Student: The target is a HEAT repeat domain-containing protein from Microbacteriaceae: MPVSRFESPLTGGHPNSLGNTQSVVDEVLADRALLAELVACYRSDDAVVRLRVSSAVKRVAQRHPEWVAAHLDDLLGWVAQIDQASTKWTLSILFVLLDDYMTPSQRDAAIALMQANLHYDDWIVQNTTADSLAHFARQRPELAAWLVPELRVLTSSRHKSVRGRAAKLLASLATPSPQPGE

The starting minibinder is: NEEDAMEADAFAEELVDSFYKQNGLKKDPEMSKLLFKIFRKLVLAKNGEISPEVKEEFKELRKFLGKLYGVPPEEQGWQIERGVRAAQDHALLR

Here is the predicted structure of the unmutated complex.
Amino acid sequence: MPVSRFESPLTGGHPNSLGNTQSVVDEVLADRALLAELVACYRSDDAVVRLRVSSAVKRVAQRHPEWVAAHLDDLLGWVAQIDQASTKWTLSILFVLLDDYMTPSQRDAAIALMQANLHYDDWIVQNTTADSLAHFARQRPELAAWLVPELRVLTSSRHKSVRGRAAKLLASLATPSPQPGE
Amino acid sequence: NEEDAMEADAFAEELVDSFYKQNGLKKDPEMSKLLFKIFRKLVLAKNGEISPEVKEEFKELRKFLGKLYGVPPEEQGWQIERGVRAAQDHALLR
């Protein structure tokens, strides 16, 4: 039995698998009730399905963050325990998208998860997680105090992209700014 | 701007290296140029949108995967997709 109705369309190995994921997103956007079945696909044994559901959930959250926020307990719980880089980097993005819909307890939990993941051995996770932590740090002096030395460590990363992002984020945290768009 | 262009270059270079490592493929200079072009465009695209030009470049990339490395058509999407999603999630313009 598939994990949900969406596992089969997310399993495809066609050269343009991006189209299948968008078709799933469009279906959920047309019917909010289907979002729970999409989230269930994070339980798939297939890492490619998990990559695709991460992308799909992010896209739903870009249009209807309030819909995805109803699943924050799952995202902060068992989804966050999935040991896959694409799950972790998309969760960091999701937590920023869902910020306005989090309780203080949920926000604290999201920040703690990102703090634990900042040095995960994947440069994409490091970049997205650093970026998202910087977002939350702008309103949290204690988090900023924790984050600045961590970003300084990342400016010595063997990954050119991590060094560049860390330097940009350090400069951004040193300069007070109004809340930009996204 | 110049800072965004430099950051896009760094991301695209890292994505190209990750592509070869993740898929266990030997680097090829022409495929590397194509991968760099694709990933850079995705990082600089508004909301990571895939342009018609990038769609055509995917067709050329699939030719490289089939001819140079013998990657079966059903696996070619997998080989590309992680990098495409990472580039979209690093989009600098929103």

How do they fit together?

Tutor: Every structure and binding effect here comes from computation, not experiment. On binder helix 1, Glu7 forms salt bridges with target Arg165 and Lys168, while Glu14, Leu15 and Ser18 meet target Trp123. Binder helix 4 lies across target Leu18, Leu51 and Trp89.

Student: Does Gly77 to Glu reduce the binder's affinity?

Tutor: Yes, predicted affinity falls sharply. Gly77, on helix 4, only grazes target Ser17. The mutant cannot be placed reliably, so its contacts offer no explanation.

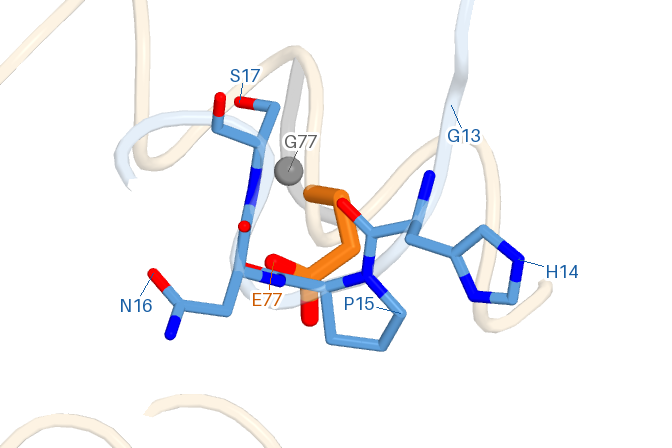
Gly77 to Glu, overlaid on the earlier pose near target Gly13 through Ser17, with the old side chain gray, the new orange and target residues blue. Throughout, dashed lines are the polar contacts of just the one model drawn; the discussion ignores those that don't recur across predictions.

Student: How would you rate Glu7 to Tyr?

Tutor: Very harmful to predicted binding. The salt bridges to target Arg165 and Lys168 vanish, and tyrosine merely brushes that arginine. A neutral ring probably cannot replace an acid beside this positive patch.

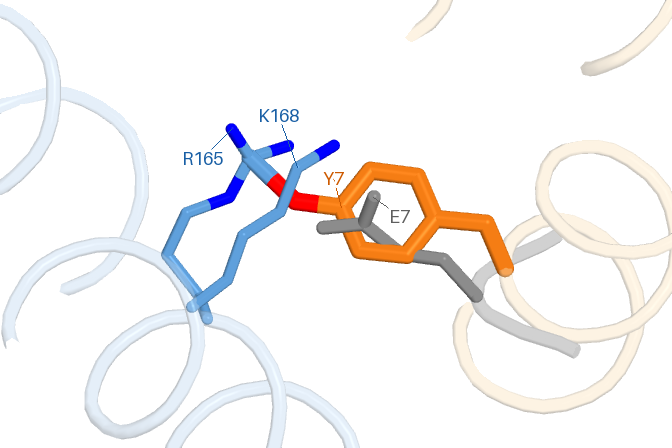
Glu7 to Tyr beside target Arg165 and Lys168.

Student: Does the mutant with Glu81 to Phe and Arg82 to Met outperform the current lead?

Tutor: No, it is predicted to underperform badly. On helix 4, Phe81 still rests against target Leu18, Leu51 and Arg52, but loses the salt bridge to Arg52 and hydrogen bond to Ser17. Met82 trades target Trp89 and a salt bridge with Asp122 for Leu51. Lost charge pairing is a plausible cause, though neither edit is isolated.

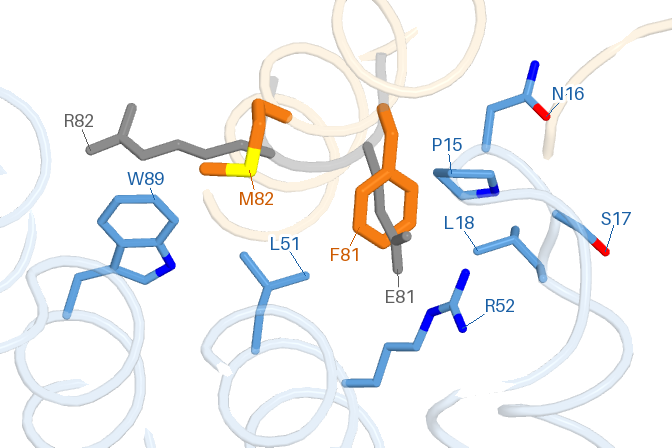
Glu81 to Phe and Arg82 to Met among target Ser17, Leu18, Leu51, Arg52 and Trp89.

Student: Could Ser18 to Leu give the binder a tighter hold?

Tutor: No, the modelled hold is much looser. Serine hydrogen-bonds to target Trp123, whereas leucine only skims Trp123 and Ile124, apparently giving little packing in return for that bond.

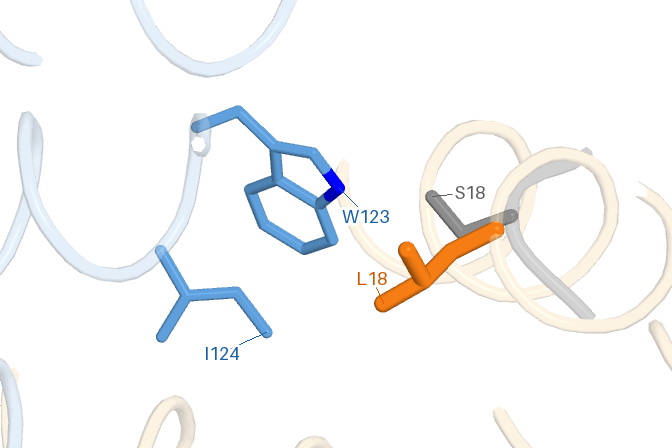
Ser18 to Leu beside target Trp123 and Ile124.

Student: Does Arg85 to Ile reduce affinity?

Tutor: No, it raises predicted affinity. Arg85, on helix 4, touches target Leu18 and Leu51 but puts its positive charge near Arg59. Isoleucine sits against target Leu51 and Ser55, probably relieving repulsion while suiting the nonpolar leucine. This mutant replaces the start as the current lead.

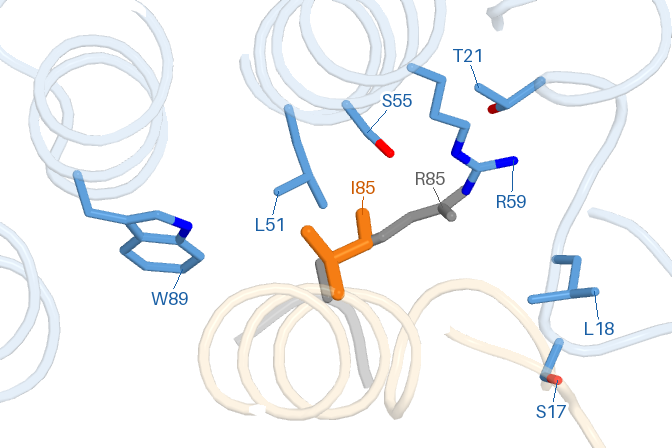
Arg85 to Ile among target Leu18, Leu51, Ser55 and Arg59.

Student: How does Trp78 to Ile rate?

Tutor: Beneficial, by the prediction. The helix 4 tryptophan leans on target Val48, while isoleucine meets the target loop at Gly12 and Gly13. A smaller side chain may fit better against that exposed backbone. The current lead now carries Ile78 and Ile85.

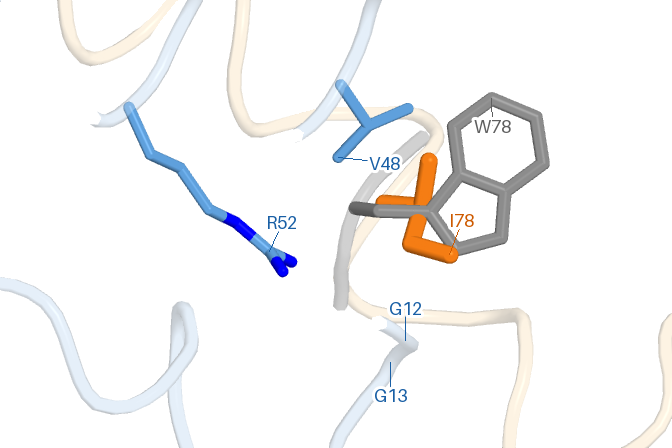
Trp78 to Ile near target Gly12, Gly13 and Val48.

Student: Does Glu13 to Asp with Leu92 to Phe outperform that lead?

Tutor: No, they are expected to bind alike, so neither edit stays. On helix 1, the shorter acid preserves the salt bridge to target Lys160. On helix 4, position 92 exchanges target Lys58 and Gln62 for Ile93 and Leu97, perhaps an even trade.

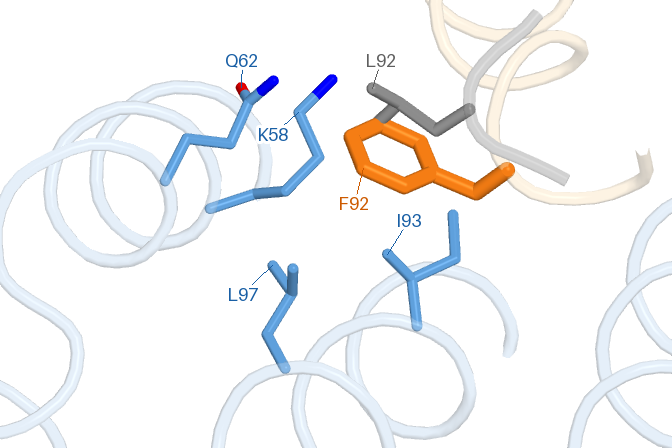
Leu92 to Phe among target Lys58, Gln62, Ile93 and Leu97.

Student: Could Arg62 to Lys tighten the hold?

Tutor: No, the computed hold stays similar. From helix 3, arginine contacts target Pro15 and Asn16 and hydrogen-bonds to the proline's backbone. Lysine has only glancing contact with target Pro15 and Ser17, suggesting that bond contributes little.

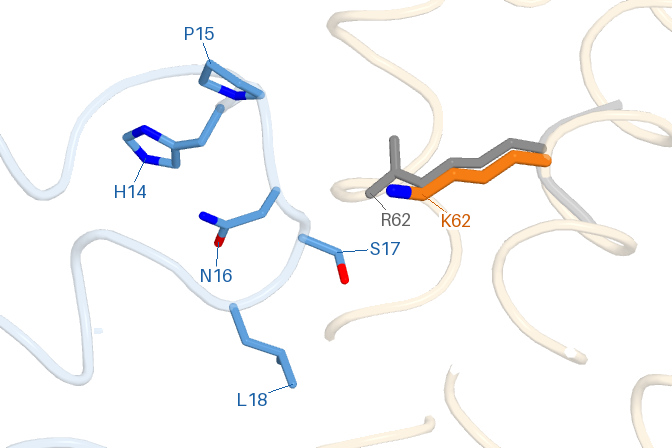
Arg62 to Lys near target Pro15, Asn16 and Ser17.

Student: Does Leu92 to Tyr cost any affinity?

Tutor: No, predicted affinity is about the same. Tyrosine keeps leucine's contact with target Gln62 and loses Lys58. This position near the binder's end seems tolerant of rings.

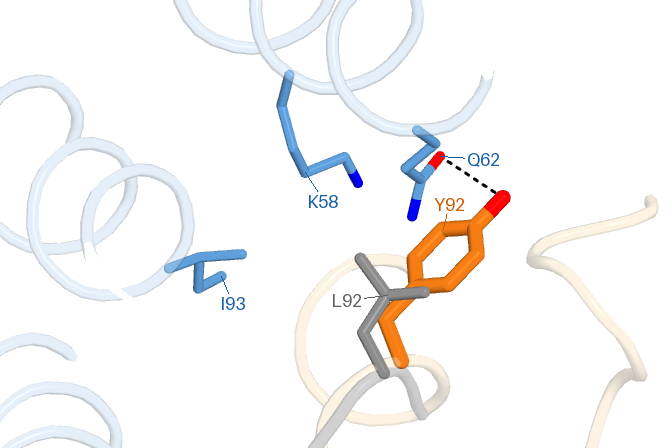
Leu92 to Tyr beside target Lys58, Gln62 and Ile93.

Student: How would you rate Gly77 to Tyr with Ala86 to Thr?

Tutor: Most likely neutral for predicted binding. Where glycine scarcely reaches the target, tyrosine lies along its Gly13, His14 and Pro15. Thr86, also on helix 4, retains target Trp89 but loses Ile124. The pose shifts and binder Arg62 leaves target Pro15, so gains and losses may cancel.

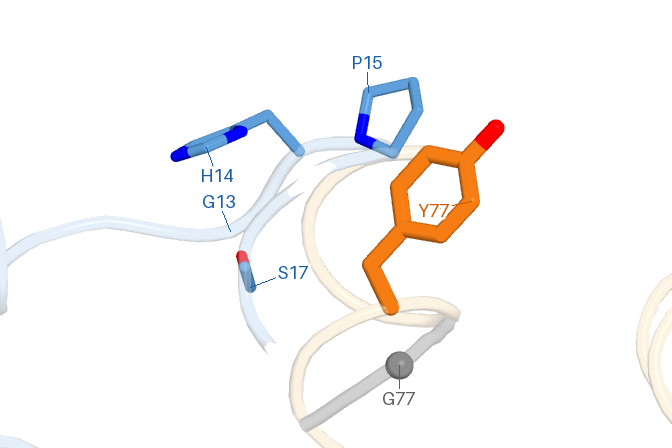
Gly77 to Tyr near target Gly13, His14 and Pro15.

Student: Does the Glu81 to Lys mutant outperform the current lead?

Tutor: No, its computed binding is far worse. Lysine still touches target Arg52, but a salt bridge becomes a meeting of positive charges. Together with the phenylalanine mutant, this suggests the position needs an acid.

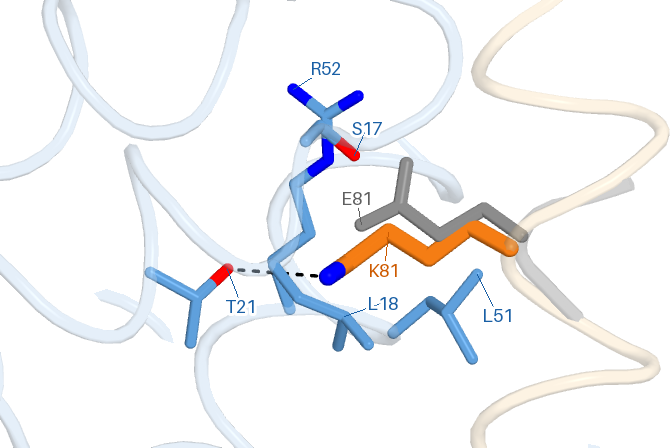
Glu81 to Lys among target Ser17, Leu18, Thr21 and Arg52.

Student: Could Ser18 to Met with His90 to Glu give a tighter hold?

Tutor: No, the predicted hold is similar, and the current lead stands. Methionine gives up the hydrogen bond to target Trp123 but settles against Trp123 and Ile124, which leucine only skims. On helix 4, Glu90 turns a faint contact with target Arg165 into a salt bridge, yet approaches the target's negative Asp131. These effects may offset one another.

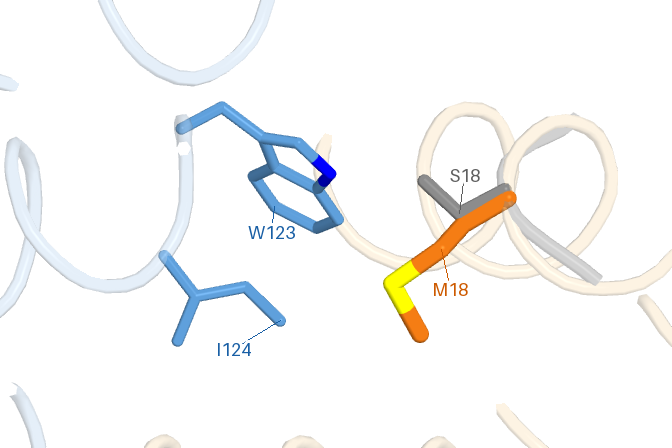
Ser18 to Met beside target Trp123 and Ile124.

Student: Does Gly77 to Glu with Arg94 to Leu reduce affinity?

Tutor: No, predicted affinity rises, and both edits join the current lead. Position 77 goes from grazing target His14 and Ser17 to resting on Gly13. At the binder's tip, arginine has no steady partner, while leucine brushes target Arg165. Binder Glu14 also gains a hydrogen bond to target Ser161. Removing positive charge near target Arg165 might help, but neither edit can take sole credit. Glu77 alone fares poorly in the starting design, so its effect seems to depend on the other edits present.

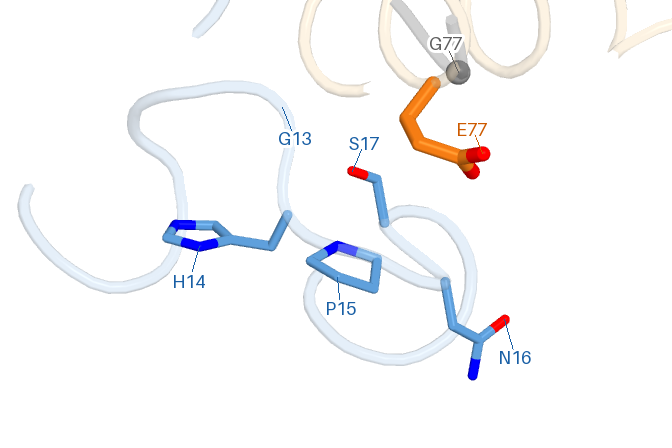
Gly77 to Glu near target Gly13, His14 and Ser17.

Student: How does Glu7 to Trp with Glu14 to Ser rate?

Tutor: Very harmful, according to the prediction. The binder adopts a different pose, with Trp7 against target Trp123, Ile124, Asn127, Thr128 and Arg165, and its former salt bridges gone. Ser14 hydrogen-bonds to target Trp123 but loses glutamate's bonds to His159, Lys160 and Ser161. Broad packing apparently cannot replace those polar anchors.

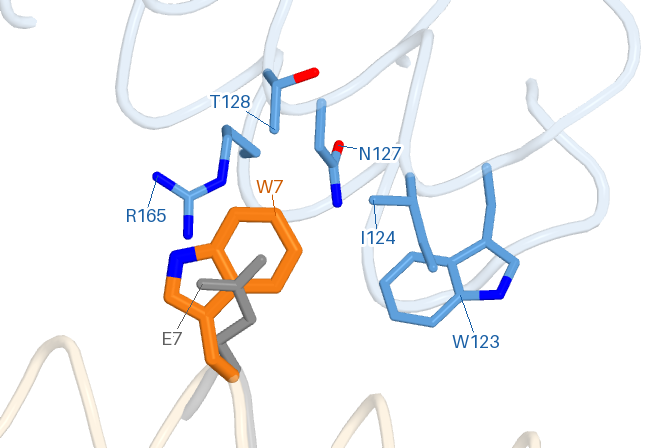
Glu7 to Trp, with the old binder overlaid on the new pose, near target Trp123, Ile124, Asn127, Thr128 and Arg165.

Student: Does Glu77 to Gln outperform the current lead?

Tutor: No, modelled binding is alike. Glutamine keeps target Gly13, adds His14 and Pro15, and hydrogen-bonds to Ser17. Those extra contacts bring no clear gain, and the negative charge seems dispensable here.

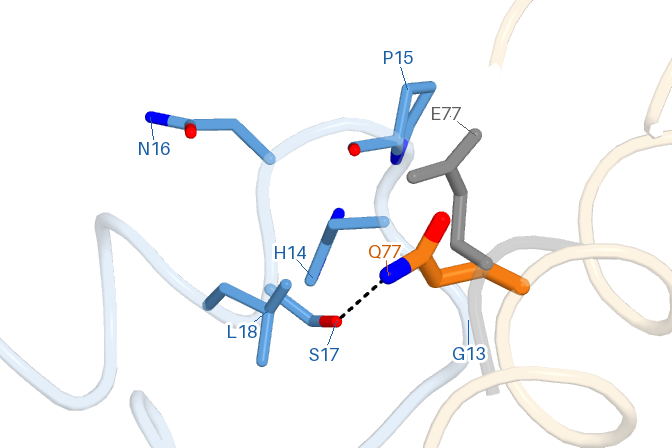
Glu77 to Gln near target Gly13, His14, Pro15 and Ser17.

Student: Could Ala10 to Thr with Glu77 to Gln tighten the hold?

Tutor: No, the expected hold stays similar, so neither is kept. On helix 1, threonine touches target Lys160 and Ser161 just as alanine does. Gln77 adds hydrogen bonds to the backbone of target His14 and Leu18, while binder Glu14 loses a hydrogen bond to target Ser161, possibly balancing them.

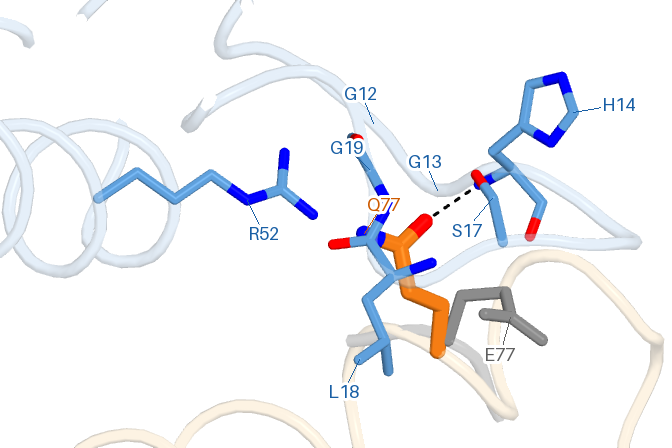
Glu77 to Gln near target Gly13, His14 and Leu18.

Student: Which design is best overall?

Tutor: The one carrying Gly77 to Glu, Trp78 to Ile, Arg85 to Ile and Arg94 to Leu. Its interface is confidently modelled, and its predicted binding is far better than the start's: NEEDAMEADAFAEELVDSFYKQNGLKKDPEMSKLLFKIFRKLVLAKNGEISPEVKEEFKELRKFLGKLYGVPPEEQEIQIERGVIAAQDHALLL

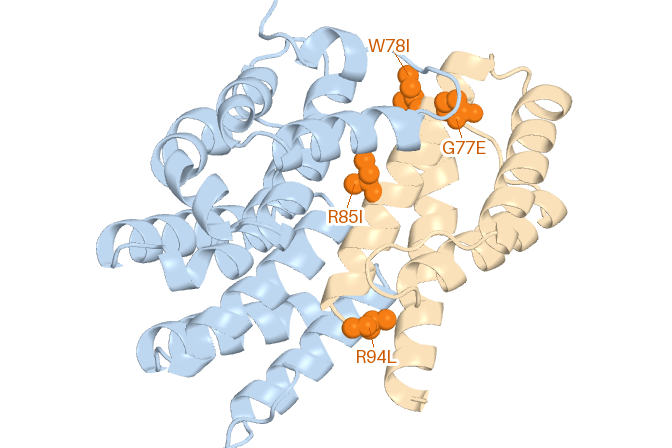
The final complex, with the target pale blue, the binder pale orange and side chains that differ from the start as orange spheres.

Student: What does this target want from a binder?

Tutor: The predictions favor acids facing its positive residues: binder Glu7 at target Arg165 and Lys168, binder Glu81 at target Arg52, and either acid at position 13 for target Lys160. Binder Asp89 likewise pairs with target Lys58, though no mutant tests it. Around target Trp123 and the His159 loop, they favor the hydrogen bonds of binder Glu14 and Ser18, with Met18 tolerated alongside Glu90.

On helix 4, they favor compact nonpolar side chains: Ile85 against target Leu51, and Ile78 against the target's glycines. Binder positions 10, 62 and 92 accept the substitutions tried, while 77 depends on context. They disfavor positive charge beside target Arg52 or Arg59, leucine at binder position 18, and aromatic rings in place of the anchoring acids.